Student: The target is a bacterial gamma-butyrobetaine hydroxylase-like N-terminal domain-containing protein, with this sequence: MQQVYWPTELRLSADKRTLAVAFDDGARYSLDAEYLRVMSPSAEVKGHAPDQKKTVAGKKSVMILAVDPVGNYAVRLQFDDMHDTGLYTWDLLRDLGARRDRHWGEYLEELAAKGLSR

The starting design is a 70-residue minibinder: SRERRRAIVEEIADAVLKALEESSDDADLTFVFAFQKEFRKIKKRYPEVSPEDADEYFALVKEEVKRRLQ

Predicted complex (target, then binder):
Amino acid sequence: MQQVYWPTELRLSADKRTLAVAFDDGARYSLDAEYLRVMSPSAEVKGHAPDQKKTVAGKKSVMILAVDPVGNYAVRLQFDDMHDTGLYTWDLLRDLGARRDRHWGEYLEELAAKGLSR
Amino acid sequence: SRERRRAIVEEIADAVLKALEESSDDADLTFVFAFQKEFRKIKKRYPEVSPEDADEYFALVKEEVKRRLQ
């Protein structure tokens, strides 16, 4: 619930496909744009209840156009597919970095179960 | 406690301006990270300042930094 890890750096790569995130405990993560896009916390993706969650597919080539702070607790990512409604809190970015293999594996299983592809 | 609030706003603004002058990174992100680092120190120093005060101090620090950069 309370914020434990505090980011010290967010850097968008020159090709706009990777967001580098560093935290105050020394952890560093490289988060690709496809991953961030399909894991977007936006209500349009997550819905208002667990059974309303949408599986986002077809985002292999997406780029991040902007990284905009929202208050002192999150960033909004603007993607080149016009998705800009996801607020990524510091806790979410940490979880997405630290548990990437788990989240990505679950996403790929979800795609397969629904007959979708990247 | 207005005097203390003002002193805290100026102290955080000092740290933020120093970070902005020393960084070549995105200014908006640098502002946020410098604010958070300094506000954590402020919370430890002043028991009456709580995490719920962050938004108010953030807005006050933004205005103070803007004023100094005029």
């Amino acid at each position: 619930m309370q914020q434990v890890y505090w980011p010290t750096e967010l850097r968008l790569s020159a090709d706009k496909r990777t967001l580098a995130v560093a935290f105050d405990d020394g952890a560093r993560y490289s988060l690709d744009a496809e991953y961030l896009r399909v894991m977007s916390p936006s209500a349009e993706v997550k819905g208002h209840a667990p059974d309303q969650k949408k599986t986002v597919a077809g985002k292999k080539s997406v780029m991040i156009l902007a990284v905009d702070p929202v208050g002192n607790y999150a960033v909004r990512l603007q993607f080149d597919d016009m998705h800009d409604t996801g607020l990524y809190t510091w806790d979410l970015l940490r979880d997405l970095g630290a548990r990437r293999d788990r989240h990505w594996g679950e996403y790929l299983e979800e795609l397969a179960a629904k007959g979708l592809s990247r | 406690s207005r005097e203390r609030r003002r002193a805290i706003v100026e102290e955080i603004a000092d740290a933020v301006l120093k970070a902005l002058e020393e960084s070549s990174d995105d200014a908006d992100l640098t502002f946020v990270f410098a604010f958070q680092k300094e506000f954590r120190k402020i919370k430890k120093r002043y028991p009456e300042v709580s995490p719920e005060d962050a938004d108010e101090y953030f807005a006050l620090v933004k205005e103070e930094v803007k004023r100094r950069l005029q």

How does it sit?

Tutor: Every structure and binding verdict here comes from computation, not measurement. The binder leads with helix 2. Its D28, L29 and V32 gather around target P69, F33 covers target P7 through L10 and W90, and Q36 and R40 meet target W6. From helix 3, D55 hydrogen-bonds to target N72 and F58 rests on target G71 and N72.

Student: Binder L29 touches target L10 and P69, and R40 touches target W6. Would L29→N with R40→L hurt binding?

Tutor: Yes, it's predicted to hurt. No reliable placement emerges, so the new contacts are unknown. A polar asparagine may suit that greasy patch poorly, but either mutation could be responsible.

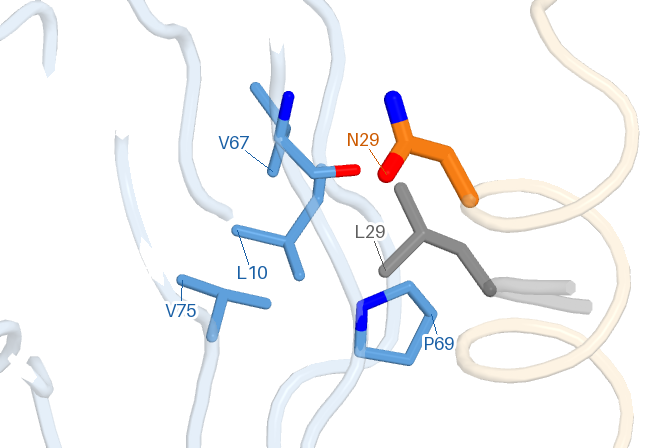
L29→N beside target L10, V67, P69 and V75, with the old side chain gray, the new one orange and target residues blue. Here and below, any dashes link polar atoms that lie close in one sampled model; the text goes by what most predictions agree on, which may be fewer bonds.

Student: Binder D25 forms a salt bridge with target R11, near the like-charged E9, and V32 touches target P69 and N72. Do D25→Q and V32→H make the association less stable?

Tutor: Yes, it's computed to be less stable, and the pose is uncertain. Losing the charge pair could matter, as could putting a bulkier, polar ring against proline.

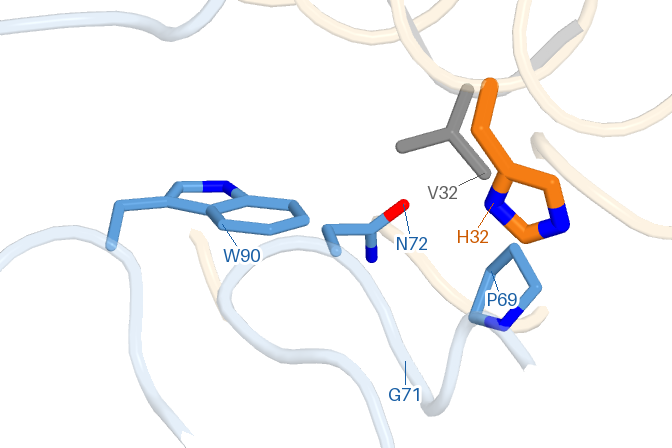
V32→H with target P69, G71, N72 and W90.

Student: Binder Q36 touches target W6, N72 and W90 and hydrogen-bonds to N72's backbone, while E48 has no steady contact. If Q36→L with E48→D were built, would it beat the starting design?

Tutor: Most likely, yes, and this mutant becomes the running best. L36 nestles against target W6, P7 and W90. Binder R40 gains target D24, while V32 loses N72. A hydrophobic side chain between two tryptophans plausibly outweighs the lost hydrogen bond. D48 makes no steady contact, though its contribution isn't separated out.

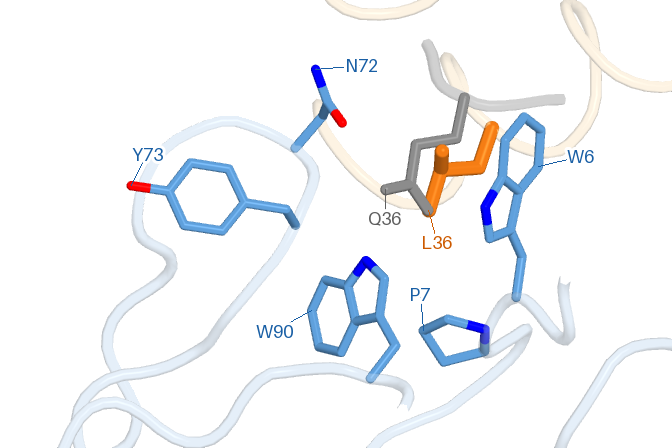
Q36→L with target W6, P7, N72, Y73 and W90.

Student: Binder K43 now lies against target W6, and F58 against G71 and N72. Tighter or looser after K43→L and F58→Y?

Tutor: Much looser, by prediction, with no dependable pose. Tyrosine's hydroxyl may be hard to accommodate by that loop, or leucine may be a poor substitute for lysine's long, flexible chain.

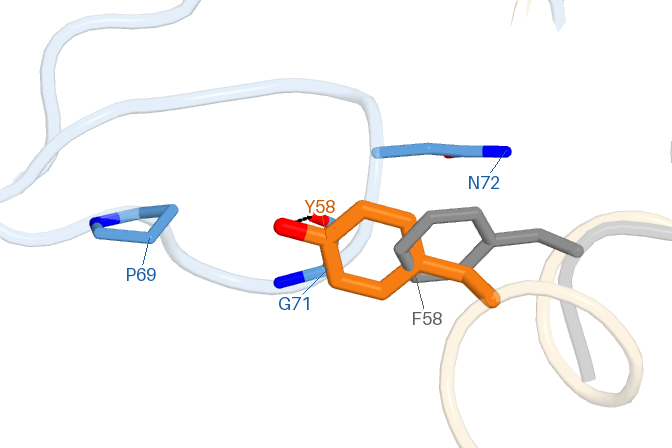
F58→Y with target P69, G71 and N72.

Student: Binder F35 touches target N72. Does F35→W gain or lose affinity?

Tutor: It loses a great deal of predicted affinity, and the complex is no longer placed with confidence. This mutation comes alone, so the larger ring is implicated, perhaps through crowding at N72 or within the binder.

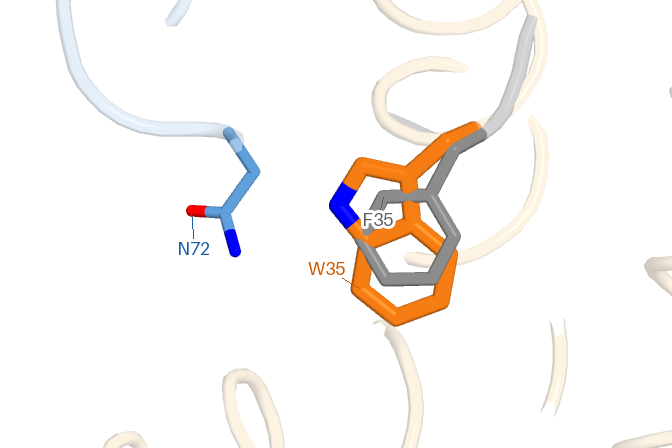
F35→W near target N72, with the mutant laid onto the earlier design's pose.

Student: Binder F33 spans target P7, T8, E9 and L10. Does F33→L leave binding better or worse than the running best?

Tutor: Better in the prediction, so it carries forward. L33 touches just target P7 and E9, and binder L29 trades target P69 for L10. A smaller side chain may let the helix settle more comfortably against this strand, despite reaching fewer residues.

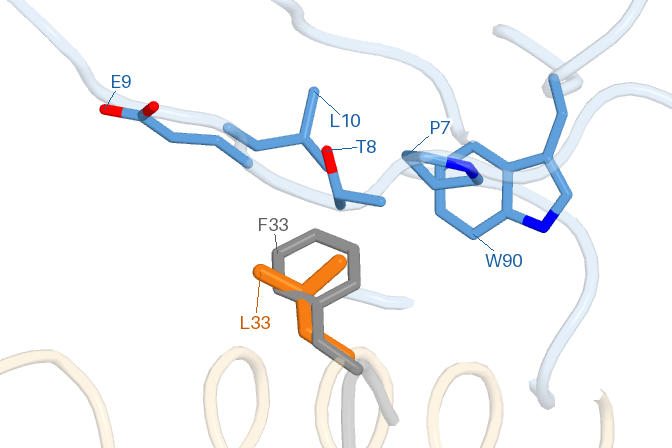
F33→L with target P7, T8, E9, L10 and W90.

Student: Binder L29 rests on target L10, and R40 now forms a salt bridge with target D24. Would L29→T with R40→Y hurt?

Tutor: Yes, it's predicted to hurt badly. T29 still reaches target L10, but Y40 meets W6 instead of D24, and binder A54 loses W6. The missing salt bridge is one likely cost. Threonine also offers less hydrophobic surface and favors helices less than leucine does.

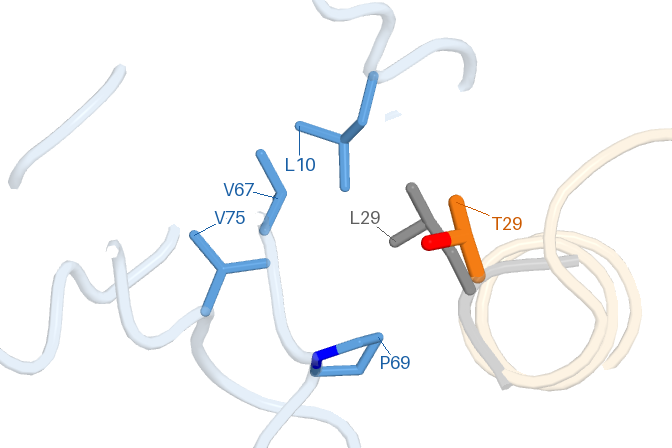
L29→T with target L10, V67, P69 and V75.

Student: R40 has that bridge to target D24, and binder P51 only grazes target V4. Do R40→K and P51→L make the association less stable?

Tutor: No, it's modelled as more stable, and both join the running best. K40 keeps the bridge and also lies along target W6. L51 reaches target V4 and W6, although binder A54 loses W6. Covering that tryptophan while keeping the charge pair seems useful, but the two mutations share the credit.

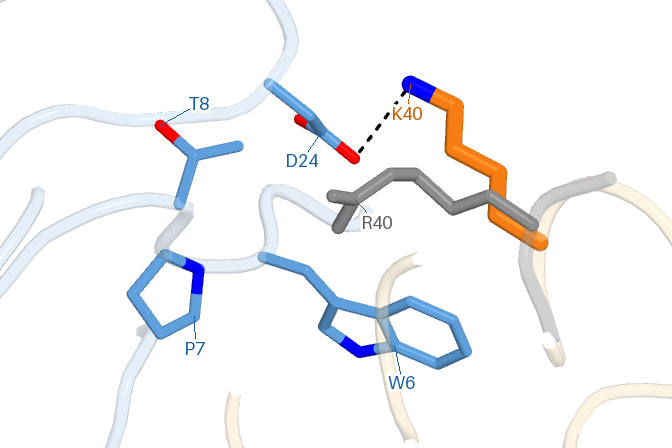
R40→K with target W6, P7, T8 and D24.

Student: Binder F39 touches target W6, and F58 touches G71 and N72. Would a mutant with F39→W and F58→R beat the running best?

Tutor: Probably not; it's expected to fall far short. R58 keeps those neighbors and adds a hydrogen bond to target N72, but W39 has no steady contact. Binder V32, K40 and L51 lose their packing against target N72, D24 and V4, respectively. One new hydrogen bond apparently can't repay such widespread disruption.

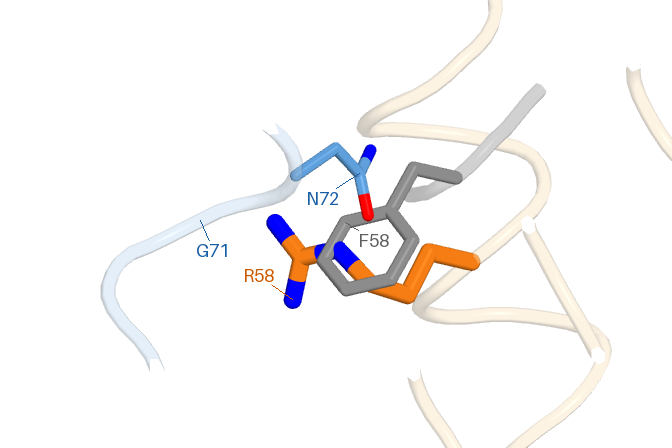
F58→R with target G71 and N72.

Student: Binder L29 touches target L10, and L33 currently touches P7, T8 and E9. Tighter or looser after L29→F and L33→M?

Tutor: The prediction is far looser. F29 spreads over target L10, V67, P69 and V75, and M33 meets P7, T8 and W90. Yet binder V32 slips off target N72, and K40 no longer nestles against D24. The extra bulk may wedge this end of the helix and unseat the rest.

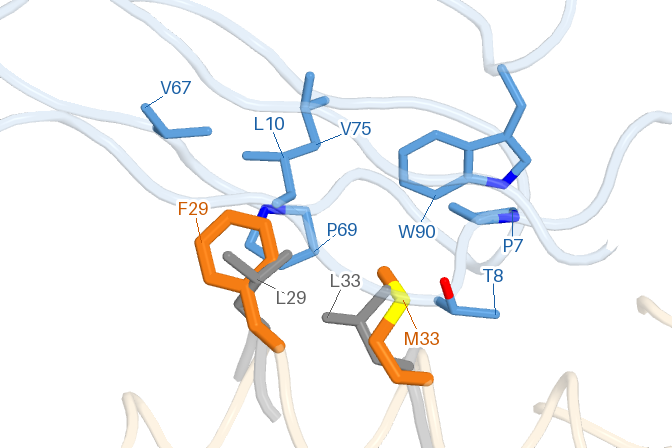
L29→F and L33→M with target P7, T8, L10, V67, P69, V75 and W90.

Student: Binder D25 now just brushes target R11, and L36 sits against W6, P7 and W90. Does D25→S with L36→V gain or lose affinity?

Tutor: Computed affinity drops sharply. S25 has no steady contact, and V36 keeps target W6 and P7 but misses W90. Binder V32 picks up W90, F39 loses W6, and L51 shifts from target V4 to Q2 and Q3. Valine may be too short to span both tryptophans, though D25→S could contribute too.

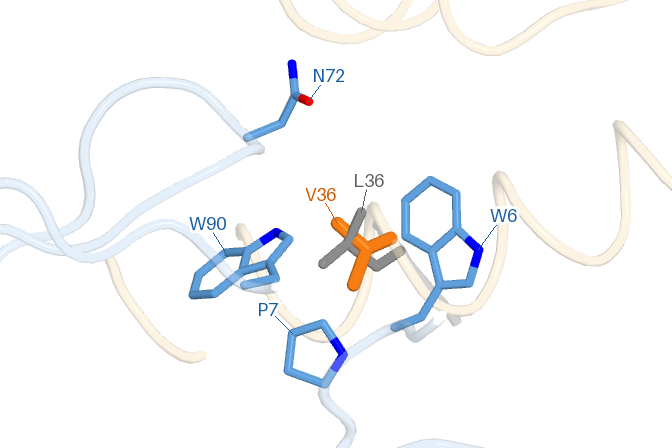
L36→V with target W6, P7, N72 and W90.

Student: L36 has those same three partners, and binder F39 touches target W6. Better or worse with L36→W and F39→M?

Tutor: Much worse, as modelled, with no trustworthy pose. Tryptophan may overfill the space leucine occupies, and methionine gives up an aromatic ring beside target W6. Their effects can't be told apart.

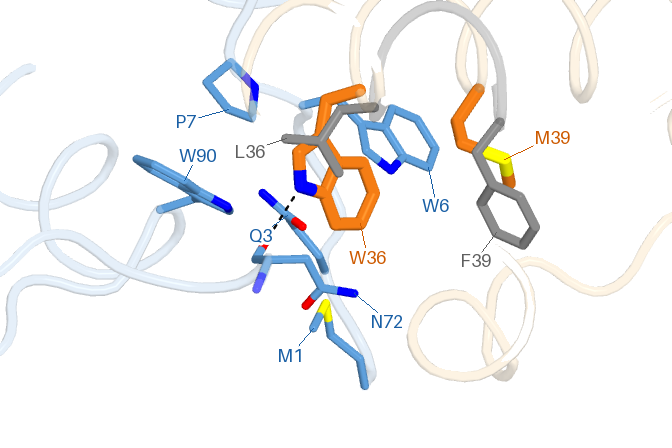
L36→W and F39→M with target M1, Q3, W6, P7, N72 and W90.

Student: Binder D14 and E21, in helix 1, have no steady target contact. Would D14→S with E21→A hurt?

Tutor: No, likely no real effect. Neither replacement engages the target, which probably explains it. The running best stays.

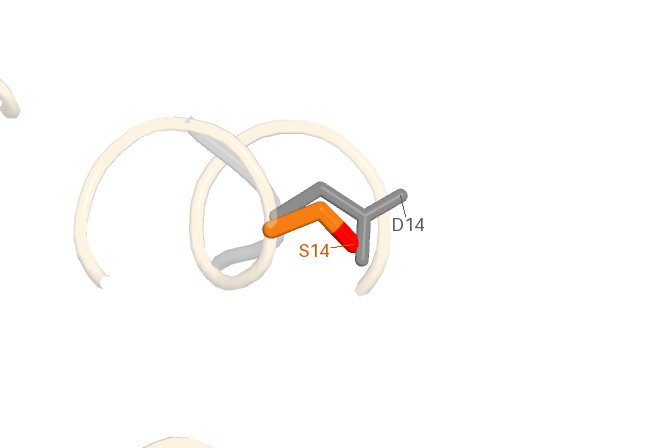
D14→S, with no target residue close enough to be drawn.

Student: Binder A54, in helix 3, lightly brushes target N72. Does A54→K make the association less stable?

Tutor: Yes, predicted stability falls. K54 touches target W6 and N72 and hydrogen-bonds to N72, but binder F35 loses N72 and L51 loses target V4. A long side chain here seems to displace useful neighbors.

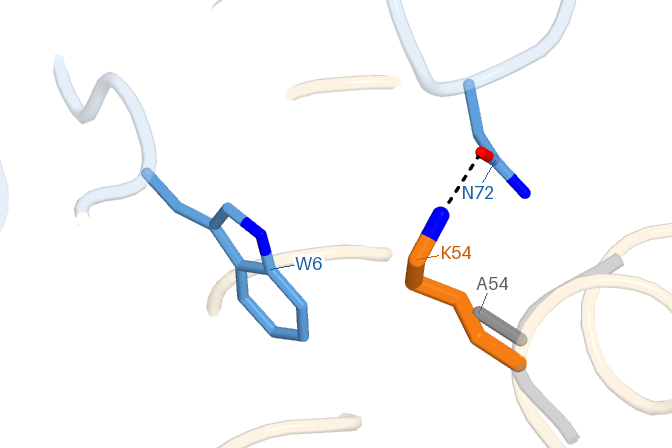
A54→K with target W6 and N72.

Student: Binder D25 and A54 only skim target R11 and N72, respectively. Would D25→Q with A54→H beat the running best?

Tutor: Probably not; it should fall well short. Q25 hydrogen-bonds to the backbone of target L10, and H54 meets W6. However, binder V32 and F35 both lose target N72, and F39 loses W6. That fits crowding at 54 again, although D25→Q isn't cleared.

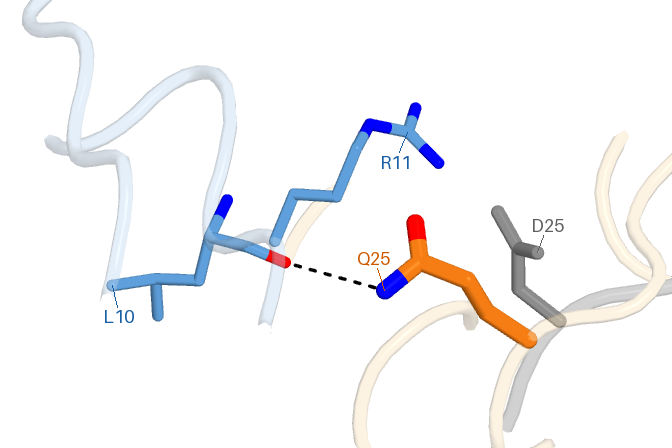
D25→Q with target L10 and R11.

Student: Binder K66, in helix 3, has no steady target contact. Tighter or looser after K66→E?

Tutor: Neither, really, in the prediction, so it isn't kept. E66 also makes no steady contact, and the reversed charge is presumably too distant to matter.

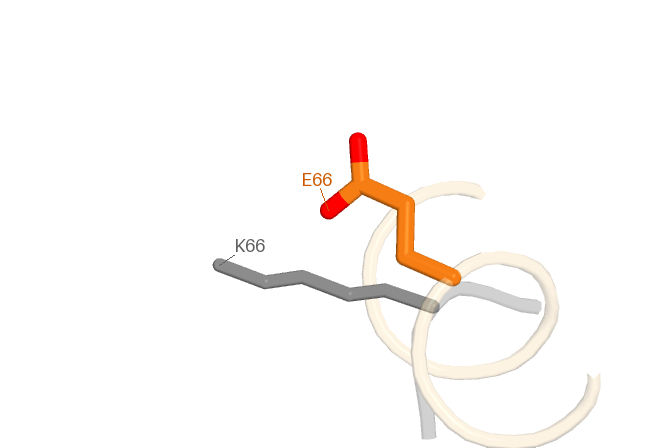
K66→E, with no target residue near enough to show.

Student: Binder A27, early in helix 2, has no steady contact either. Does A27→P gain or lose affinity?

Tutor: Neither; predicted affinity is about unchanged, and alanine stays. P27 doesn't engage the target, and proline is often tolerated in a helix's first turn, where its missing backbone NH costs little.

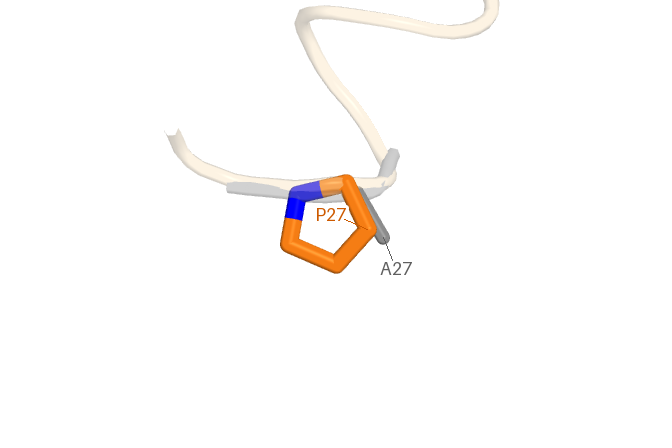
A27→P, with no target residue within drawing range.

Student: Binder L33 lies on target P7, T8 and E9. Does L33→W leave binding better or worse?

Tutor: Far worse, according to the prediction, and the binder finds no convincing placement. Since leucine also outdoes phenylalanine here, large rings probably fit poorly against this strand.

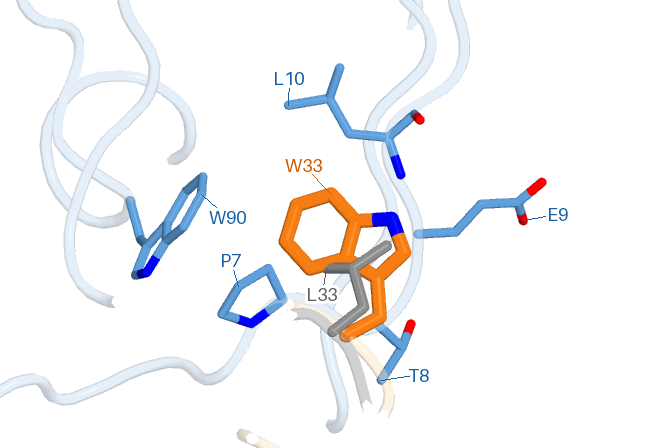
L33→W with target P7, T8, E9, L10 and W90.

Student: Which design is best overall?

Tutor: The one carrying F33→L, Q36→L, R40→K, E48→D and P51→L: SRERRRAIVEEIADAVLKALEESSDDADLTFVLAFLKEFKKIKKRYPDVSLEDADEYFALVKEEVKRRLQ

Its modelled interface is confident, and it is predicted to bind far better than the starting design.

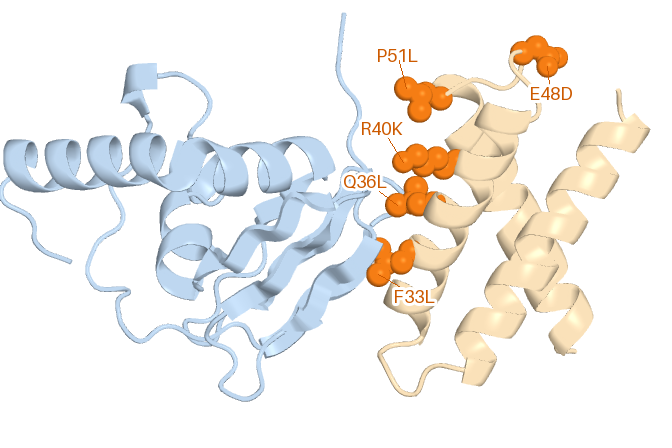
The whole final complex, with the target pale blue, the binder pale orange and side chains that differ from the start as orange spheres.

Student: So what does this target want from a binder?

Tutor: The predictions favor medium-sized hydrophobic side chains along helix 2: leucine at binder 29 against target L10, at 33 against P7 through E9, and at 36 against W6, P7 and W90. Binder F39, K40, K43 and L51 surround target W6, with K40 also supplying a positive charge for target D24. Around the target's P69 to N72 stretch, the favored design keeps D28, V32, F35 and F58, plus D55's hydrogen bond to N72 and a small alanine at 54.

The clearest things to avoid are large rings at 33, tryptophan at 35 and lysine at 54. Paired mutations suggest, less firmly, that 29 and 36 should stay leucine-sized and 40 should stay positive. The mutations at 14, 21, 27 and 66 make little predicted difference. Extra contacts or hydrogen bonds at one position tend not to pay when they unseat the neighbors.